# Fitting a helical minibinder to a nonpolar face of WcaF

The site considered here on the colanic acid biosynthesis acetyltransferase WcaF, from Cyanophyceae, is made mostly of hydrocarbon. Its helices are rich in leucine and isoleucine, an adjoining loop presents tryptophan and phenylalanine rings, and an arginine supplies the only charged side chain. Such a surface offers plenty to bury but few directional interactions to tell a partner where to sit. The chemical problem for a 64-residue minibinder is to make one arrangement more favorable than the many others that oily surfaces allow.

Target sequence: MGSSSVQLAKYTPLSSYNAGASFLAQLLWFYIGSPLLMAYWLPFSGLKVRILRLFGAAIGAGVRIKPGVRVKFPWRLSVGDSCWLGENVWIDNLAPVVLDHNVCLSQGVYLCTGNHDWSKPTFDLRTGAIRIEHSAWIGAKAVVGPKVTVGEGAVLSLGSVASASLACWTIYAGNPAQPIKKRHISPAVD

Starting binder sequence: MSPSSAINAAYALAKFLLENGEGEEDRRTGREILRIILEILDEYEDDFRFSITRQDVEDALEAN

Structure prediction before any mutation:
């Protein structure tokens, strides 16, 4: 008869899991790259973009990066042109995270590609990529879970949690996030 | 991490890559880190006390 208790001490990373970079690269990111990316005294997006690219991220033109942004594995991050990464955004990308162009991640957004299997006493890690299609807006302190695609132009409202993919041009709210109405964008200004 | 500690660590990494790197990619990475350090020093040297000087970084770039 299997255990009915949670046994965190028995957690073992999947034997096939690969962080995607050498141990040295991981140490250099943890001790040097990530602290520089997060630094509040270093506000210049251009330098932070170069730091991310140095560690293997694919970053487009015109990307803004506010202080406090954390990226778990930059070599698994792709960010399209003109994206905004708000203050204290946490990209927990144990699996790939792809932001298309013109994506806005508001302050404190958490992109979580990892989850544990709560039905197992060993608390096994399960990961799933996240894709945020162009023009999507993730509201402040919202959470996007593993294997979620946020559709083109979708909005995840302030503080909401997307545990399933979001339809295009639709505003979602709540935990779990539910559609509340279609998004309408005013015509482009002069 | 303080600005001085961050620059010291980045400089040490760059020197390690330039002196012990395996191939041109490591050396290129080291040089780019040094250029990033120069930009930080240029912007902040009057605001913070750094033990690594602009000359230290320029000397390392010229040597590699």
């Amino acid at each position: 008869m299997g255990s009915s208790s949670v046994q965190l001490a028995k957690y073992t990373p999947l034997s096939s899991y690969n962080a995607g970079a050498s141990f040295l690269a991981q140490l250099l990111w943890f001790y040097i790259g990530s602290p520089l990316l997060m630094a509040y005294w270093l506000p210049f997006s251009g330098l932070k973009v170069r730091i991310l690219r140095l560690f293997g991220a694919a970053i487009g033109a015109g990307v803004r990066i506010k202080p406090g942004v954390r990226v778990k594995f930059p070599w698994r991050l792709s960010v399209g042109d003109s994206c905004w990464l708000g203050e204290n955004v946490w990209i927990d990308n144990l699996a790939p995270v792809v932001l298309d162009h013109n994506v806005c991640l508001s302050q404190g957004v958490y992109l979580c590609t990892g989850n544990h299997d709560w039905s197992k006493p060993t608390f096994d890690l399960r990961t799933g990529a996240i894709r945020i299609e162009h023009s999507a807006w993730i509201g402040a302190k919202a959470v996007v879970g593993p294997k979620v695609t946020v559709g083109e132009g979708a909005v995840l409202s302030l503080g909401s949690v997307a545990s399933a993919s979001l339809a295009c041009w639709t505003i979602y709210a709540g935990n779990p996030a539910q559609p509340i109405k279609k998004r309408h964008i005013s015509p482009a200004v002069d | 991490m303080s600005p001085s500690s961050a620059i010291n660590a980045a400089y040490a990494l760059a020197k390690f890559l330039l002196e012990n790197g395996e191939g041109e990619e490591d050396r290129r990475t080291g040089r780019e880190i040094l250029r990033i350090i120069l930009e930080i020093l240029d912007e902040y040297e009057d605001d913070f006390r750094f033990s690594i000087t602009r000359q230290d970084v320029e000397d390392a770039l010229e040597a590699n």

Every structure and ranking here comes from computation, and none from experiment. Each step makes one or more substitutions in the parent, meaning the best design so far, and is judged against it.

## The binder's helices and their placement on the site

Step 1 makes Y44S in the binder's second helix, and the variant ranks worse than the starting design. Serine keeps a hydroxyl group but gives up the aromatic ring and most of the side chain's nonpolar surface. Neither design can be placed reliably on the target, so there are no contacts to explain the difference. The starting design remains the parent.

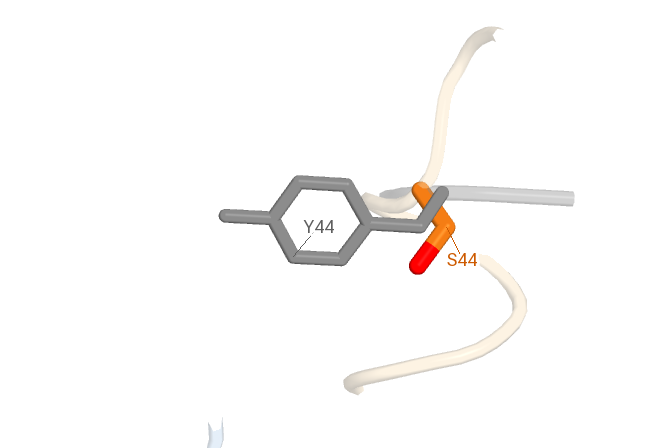
Y44S, with the old binder laid onto the new pose, the old side chain in gray and the new in orange; target residues, blue in close-ups, are too distant to be drawn here. Each close-up shows one of several predicted models, with close polar atoms joined by dashes; the description keeps to bonds found in a majority of the models.

Step 2, L13A in the first helix, ranks better. The binder now takes up a well-defined position, with its Ala13 resting against target Ile32. Removing hydrocarbon may seem an odd way to suit a nonpolar site, but helices often approach most closely where a side chain is small. A reasonable inference is that leucine is too bulky here, while a methyl group lets the surfaces meet. L13A is carried forward.

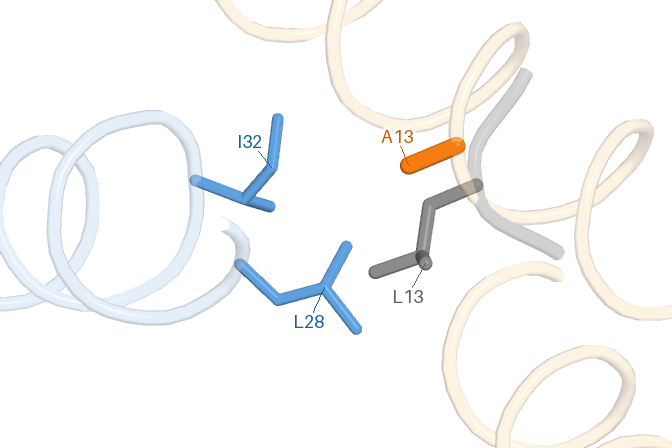
The binder's L13A substitution beside target Leu28 and Ile32.

Step 3 combines R35K/I40L/F48D and ranks worse. In the parent's second helix, Arg35 only grazes target Arg50, while Ile40 lies against target Trp41 and Leu42. Binder Phe48, in a loop, has no consistent partner. The variant loses its reliable placement, so its new contacts cannot be read. A differently branched side chain at position 40 or a new charge at 48 could be responsible, but the substitutions cannot be separated, and all are dropped.

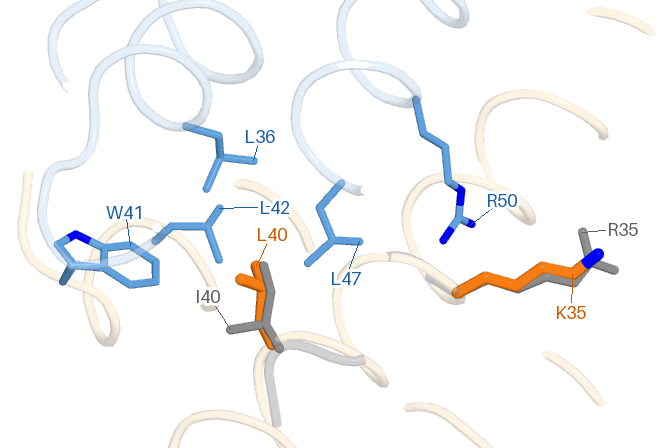
I40L and R35K, with the variant laid onto the parent's pose near target Leu36, Trp41, Leu42, Leu47 and Arg50.

In step 4, T29S/E39D/E43Q in the second helix also ranks worse, leaving the parent in place. Locally, little changes. Binder Ser29 skims target Leu54 as threonine does, binder Asp39 keeps the contact with target Leu47 and the salt bridge to Arg50, and binder Gln43 still meets target Phe44. Farther away, binder Phe16 gains target Leu24, while binder Ala13 and Ile40 lose target Ile32 and Trp41, respectively. This suggests that the changes together shift how the binder sits, conservative as each one looks.

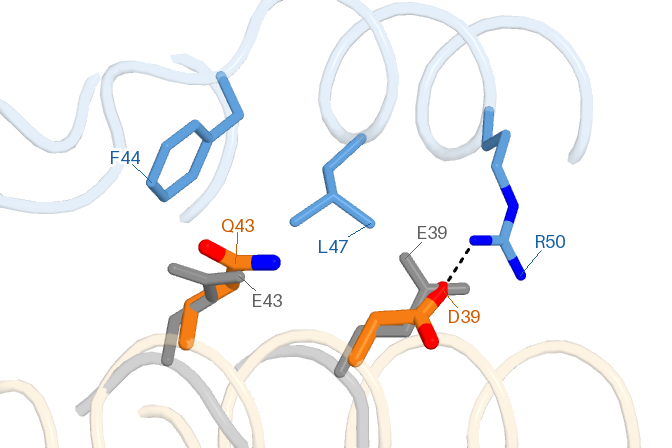
E39D and E43Q with target Phe44, Leu47 and Arg50.

## The target's aromatic loop and Arg50

Step 5 introduces Y44L, and the design ranks far better. The parent's Tyr44 lies against target Trp41 and Phe44 and forms a hydrogen bond to the backbone of that tryptophan. Leucine gives up the hydrogen bond but stays in touch with both rings. Elsewhere, binder Ile36 gains target Ile51 and binder Phe48 reaches target Trp41, which binder Ile40 no longer contacts.

The likely explanation is that leucine fits the aromatic loop in a way that lets the surrounding side chains settle more favorably. An interfacial hydrogen bond replaces bonds to water, so its net worth can be less than that of a better nonpolar fit. The parent now carries L13A/Y44L.

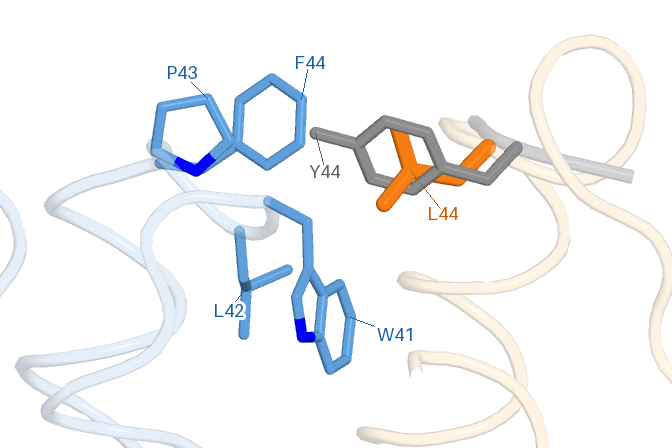
Y44L beside target Trp41, Leu42, Pro43 and Phe44.

Step 6 takes E39D alone, and the ranking is essentially unchanged. The binder's shorter aspartate keeps the salt bridge with target Arg50 but no longer lies against target Leu47. That nonpolar contact therefore appears dispensable, at least while the charge pair survives. The parent keeps Glu39.

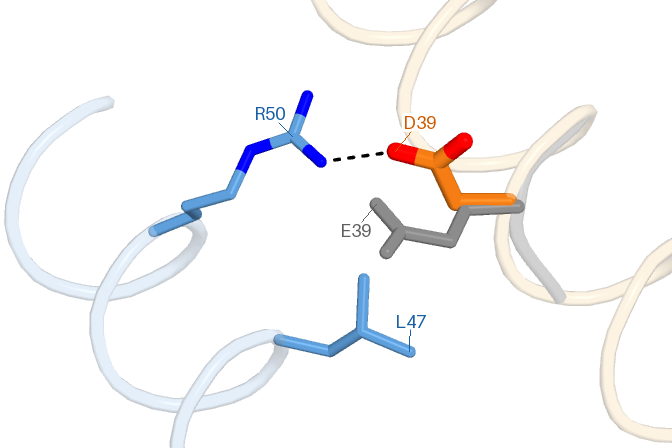
E39D with target Leu47 and Arg50.

With P3A/E32T/L44T, step 7 ranks far worse and is discarded. Each replaced residue has a role in the parent: Pro3 sits against target Trp41, Glu32 pairs with target Arg50 and contacts target Leu54, and Leu44 meets target Trp41 and Phe44. The variant has no dependable placement. It removes a charge and reduces the nonpolar surface offered to the aromatic loop, and either could plausibly hurt, but no single substitution can be blamed.

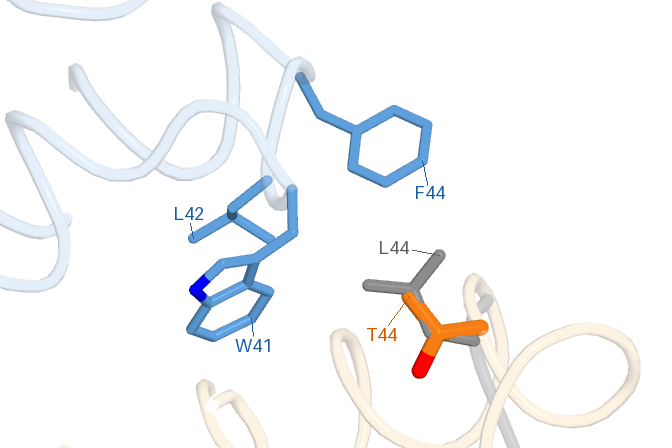
L44T, with the variant laid onto the parent's pose beside target Trp41, Leu42 and Phe44.

## The contact face of the binder's first helix

Step 8 makes A13Y, which ranks far worse. Binder Tyr13 retains alanine's contact with target Ile32 and extends to target Leu28, and binder Ile36 gains target Arg50. However, binder Leu17 loses target Leu28, and the backbone hydrogen bond from binder Met1 to target Trp41 disappears. The ring seems to obtain its extra contact by displacing other parts of the helix. This agrees with step 2 in suggesting that position 13 has little room, and Ala13 stays.

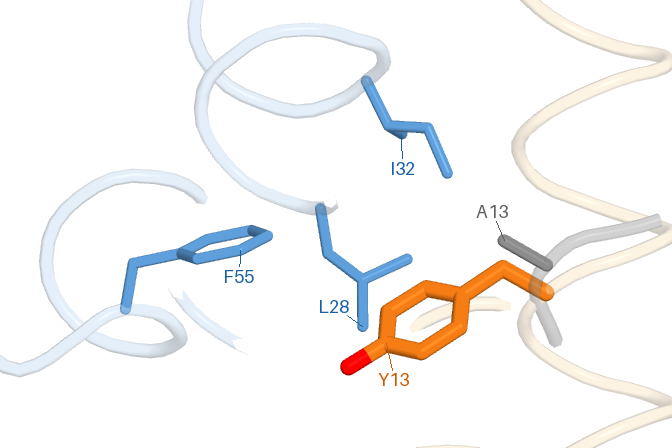
A13Y among target Leu28, Ile32 and Phe55.

P3L, near the start of the first helix, ranks far worse in step 9. The parent's Pro3 rests on target Trp41, whereas the leucine variant cannot be positioned with confidence. Since leucine is amply nonpolar, hydrophobicity alone is evidently insufficient. Proline's compact ring often stacks well against tryptophan, and its restricted backbone suits the first turn of a helix. Either property may matter here, and Pro3 is retained.

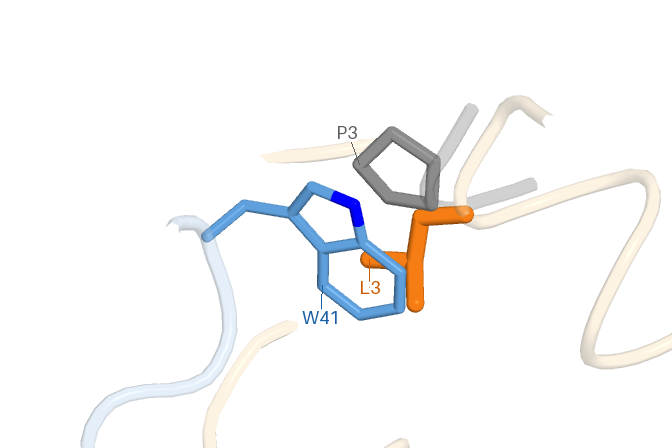
P3L next to target Trp41.

Step 10 applies A13L/L17F/T29L across both helices, and the result ranks far worse. Binder Leu13 still meets target Ile32, binder Phe17 adds target Leu24 to its contact with Leu28, and binder Leu29 adds target Leu28 to its contact with Leu54. Binder Ala10, Asp26 and Ile40 also gain target Ile32, Leu24 and Leu36, respectively, while binder Met1 loses its backbone hydrogen bond to target Trp41.

These mostly added contacts do not readily explain the decline. Crowding at position 13 would fit steps 2 and 8, although the other substitutions may contribute. None is kept.

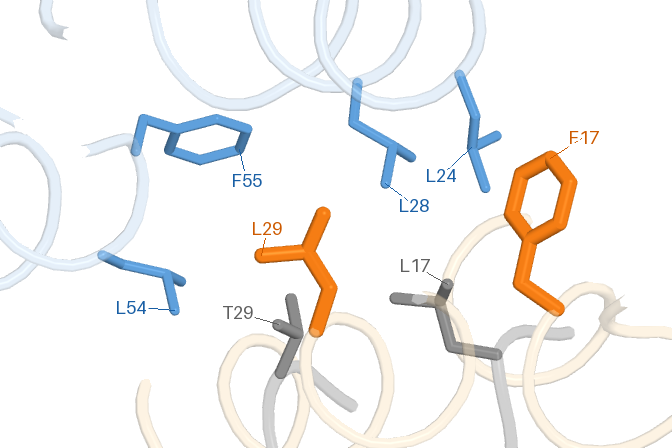
T29L and L17F with target Leu24, Leu28, Leu54 and Phe55.

## The binder's second helix along target Leu47 to Phe55

In step 11, E39P ranks far worse, and the parent stands. Binder Pro39 maintains contact with target Leu47 but cannot form glutamate's salt bridge to target Arg50. Binder Ile36 now touches that arginine, and binder Thr29 loses target Leu54. Step 6 provides the converse, since keeping the charge pair and losing the Leu47 contact costs little there. The charge thus looks like the more valuable feature, with the caveat that proline lacks a backbone amide hydrogen and may also distort the helix.

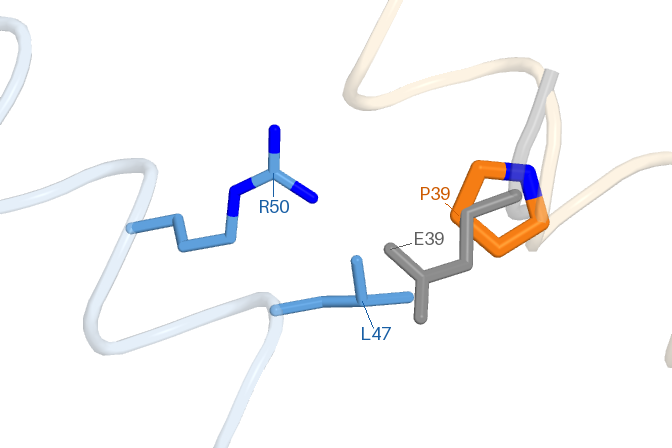
E39P with target Leu47 and Arg50.

Step 12 substitutes I33Y and ranks far worse than the parent. Binder Ile33 makes only glancing contact with target Leu54, whereas tyrosine lies against target Ile32, Leu54 and Phe55. At the same time, binder Ala13 loses target Ile32. The larger ring may act as a wedge that holds the first helix away, or it may bring a hydroxyl into surroundings that cannot satisfy it. The binder keeps Ile33.

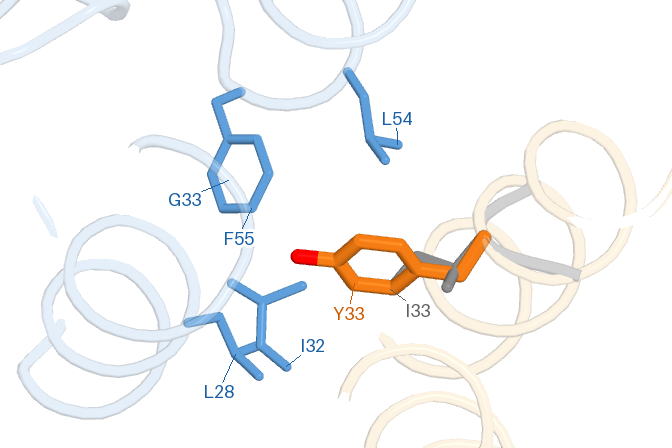
I33Y among target Leu28, Ile32, Gly33, Leu54 and Phe55.

## The target's nonpolar patches and the binder residues around them

Step 13 brings together A6L/T29M/E39D, and this design ranks better. Where binder Ala6 reaches only target Trp41, Leu6 also covers target Pro35 and Leu36. Binder Met29 keeps threonine's contact with target Leu54 and extends to target Phe55. Binder Asp39 preserves the salt bridge to target Arg50 while releasing Leu47. Target Trp41 also gains contact with binder Ile7 and loses the backbone hydrogen bond from binder Met1.

Because E39D alone makes little difference to this same parent, the gain probably comes from Leu6, Met29 or both, whose longer side chains cover more nonpolar surface. Their shares cannot be separated. The result also suggests that the Met1 hydrogen bond is not essential. All three substitutions are carried forward.

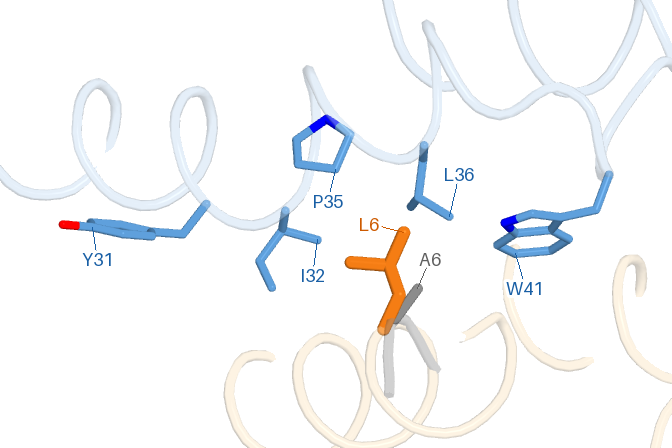
A6L with target Tyr31, Ile32, Pro35, Leu36 and Trp41.

L41T, in the binder's second helix, ranks worse in step 14 and is not adopted. Neither leucine nor threonine at this position makes lasting contact with the target, yet binder Leu44 loses target Phe44. The effect is presumably indirect. Threonine is more polar and less favorable in a helix, so it may weaken the structure that presents binder Leu44 about a turn away.

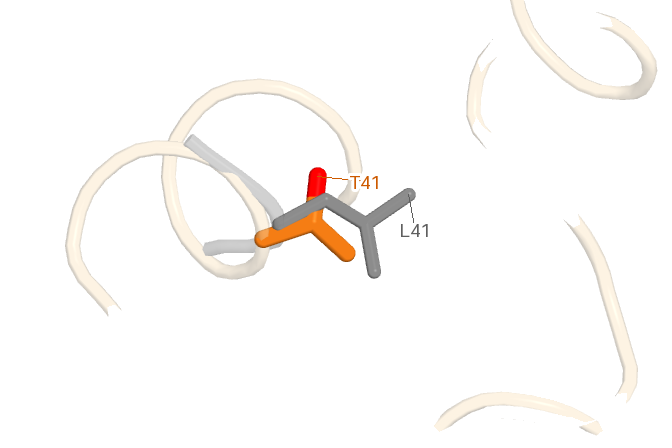
The binder's L41T substitution, with no target residue near enough to be drawn.

Step 15 makes A9L in the first helix and ranks about level with the parent. Binder Ala9 just brushes target Ile32, while Leu9 settles against both target Tyr31 and Ile32. Binder Leu6, however, loses target Trp41, and the gain and loss may offset each other. Ala9 remains.

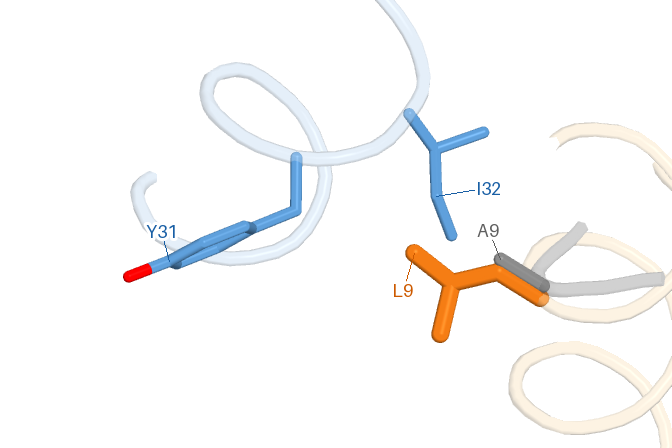
A9L beside target Tyr31 and Ile32.

## The interface as a whole

The best design overall comes from step 13 and carries A6L/L13A/T29M/E39D/Y44L. It ranks far better than the starting design, and its interface is predicted with confidence.

Final binder sequence: MSPSSLINAAYAAAKFLLENGEGEEDRRMGREILRIILDILDELEDDFRFSITRQDVEDALEAN

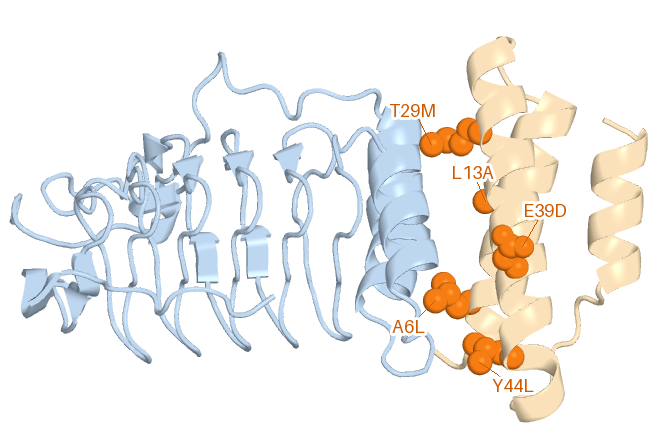
The whole final complex, with the target in pale blue, the binder in pale orange and the side chains that differ from the start as orange spheres.

The predictions favor a binder that surrounds the target's aromatic loop with well-fitted nonpolar side chains. Binder Pro3, Leu6, Ile7, Leu44 and Phe48 gather around target Trp41, binder Ile40 meets target Leu42, and binder Glu43 and Leu44 lie against target Phe44. Proline at position 3 and leucine at 44 have the clearest support, each from a single substitution.

Along the target's helices, binder Ala10 meets target Ile32, binder Leu17 meets target Leu28, and binder Ile36 spans target Arg50 and Ile51. Longer nonpolar side chains at binder positions 6 and 29 are favored as the combination of leucine and methionine. Target Arg50 pairs with binder Glu32 and Asp39. Either acid serves at position 39, while the contribution of Glu32 is never isolated.

The predictions disfavor bulk at binder position 13, where alanine does best, along with tyrosine at 33, proline at 39 and threonine in place of the supporting Leu41. Extra contact with this surface does not by itself improve predicted binding, so a larger side chain is best judged by what it displaces as well as by what it reaches.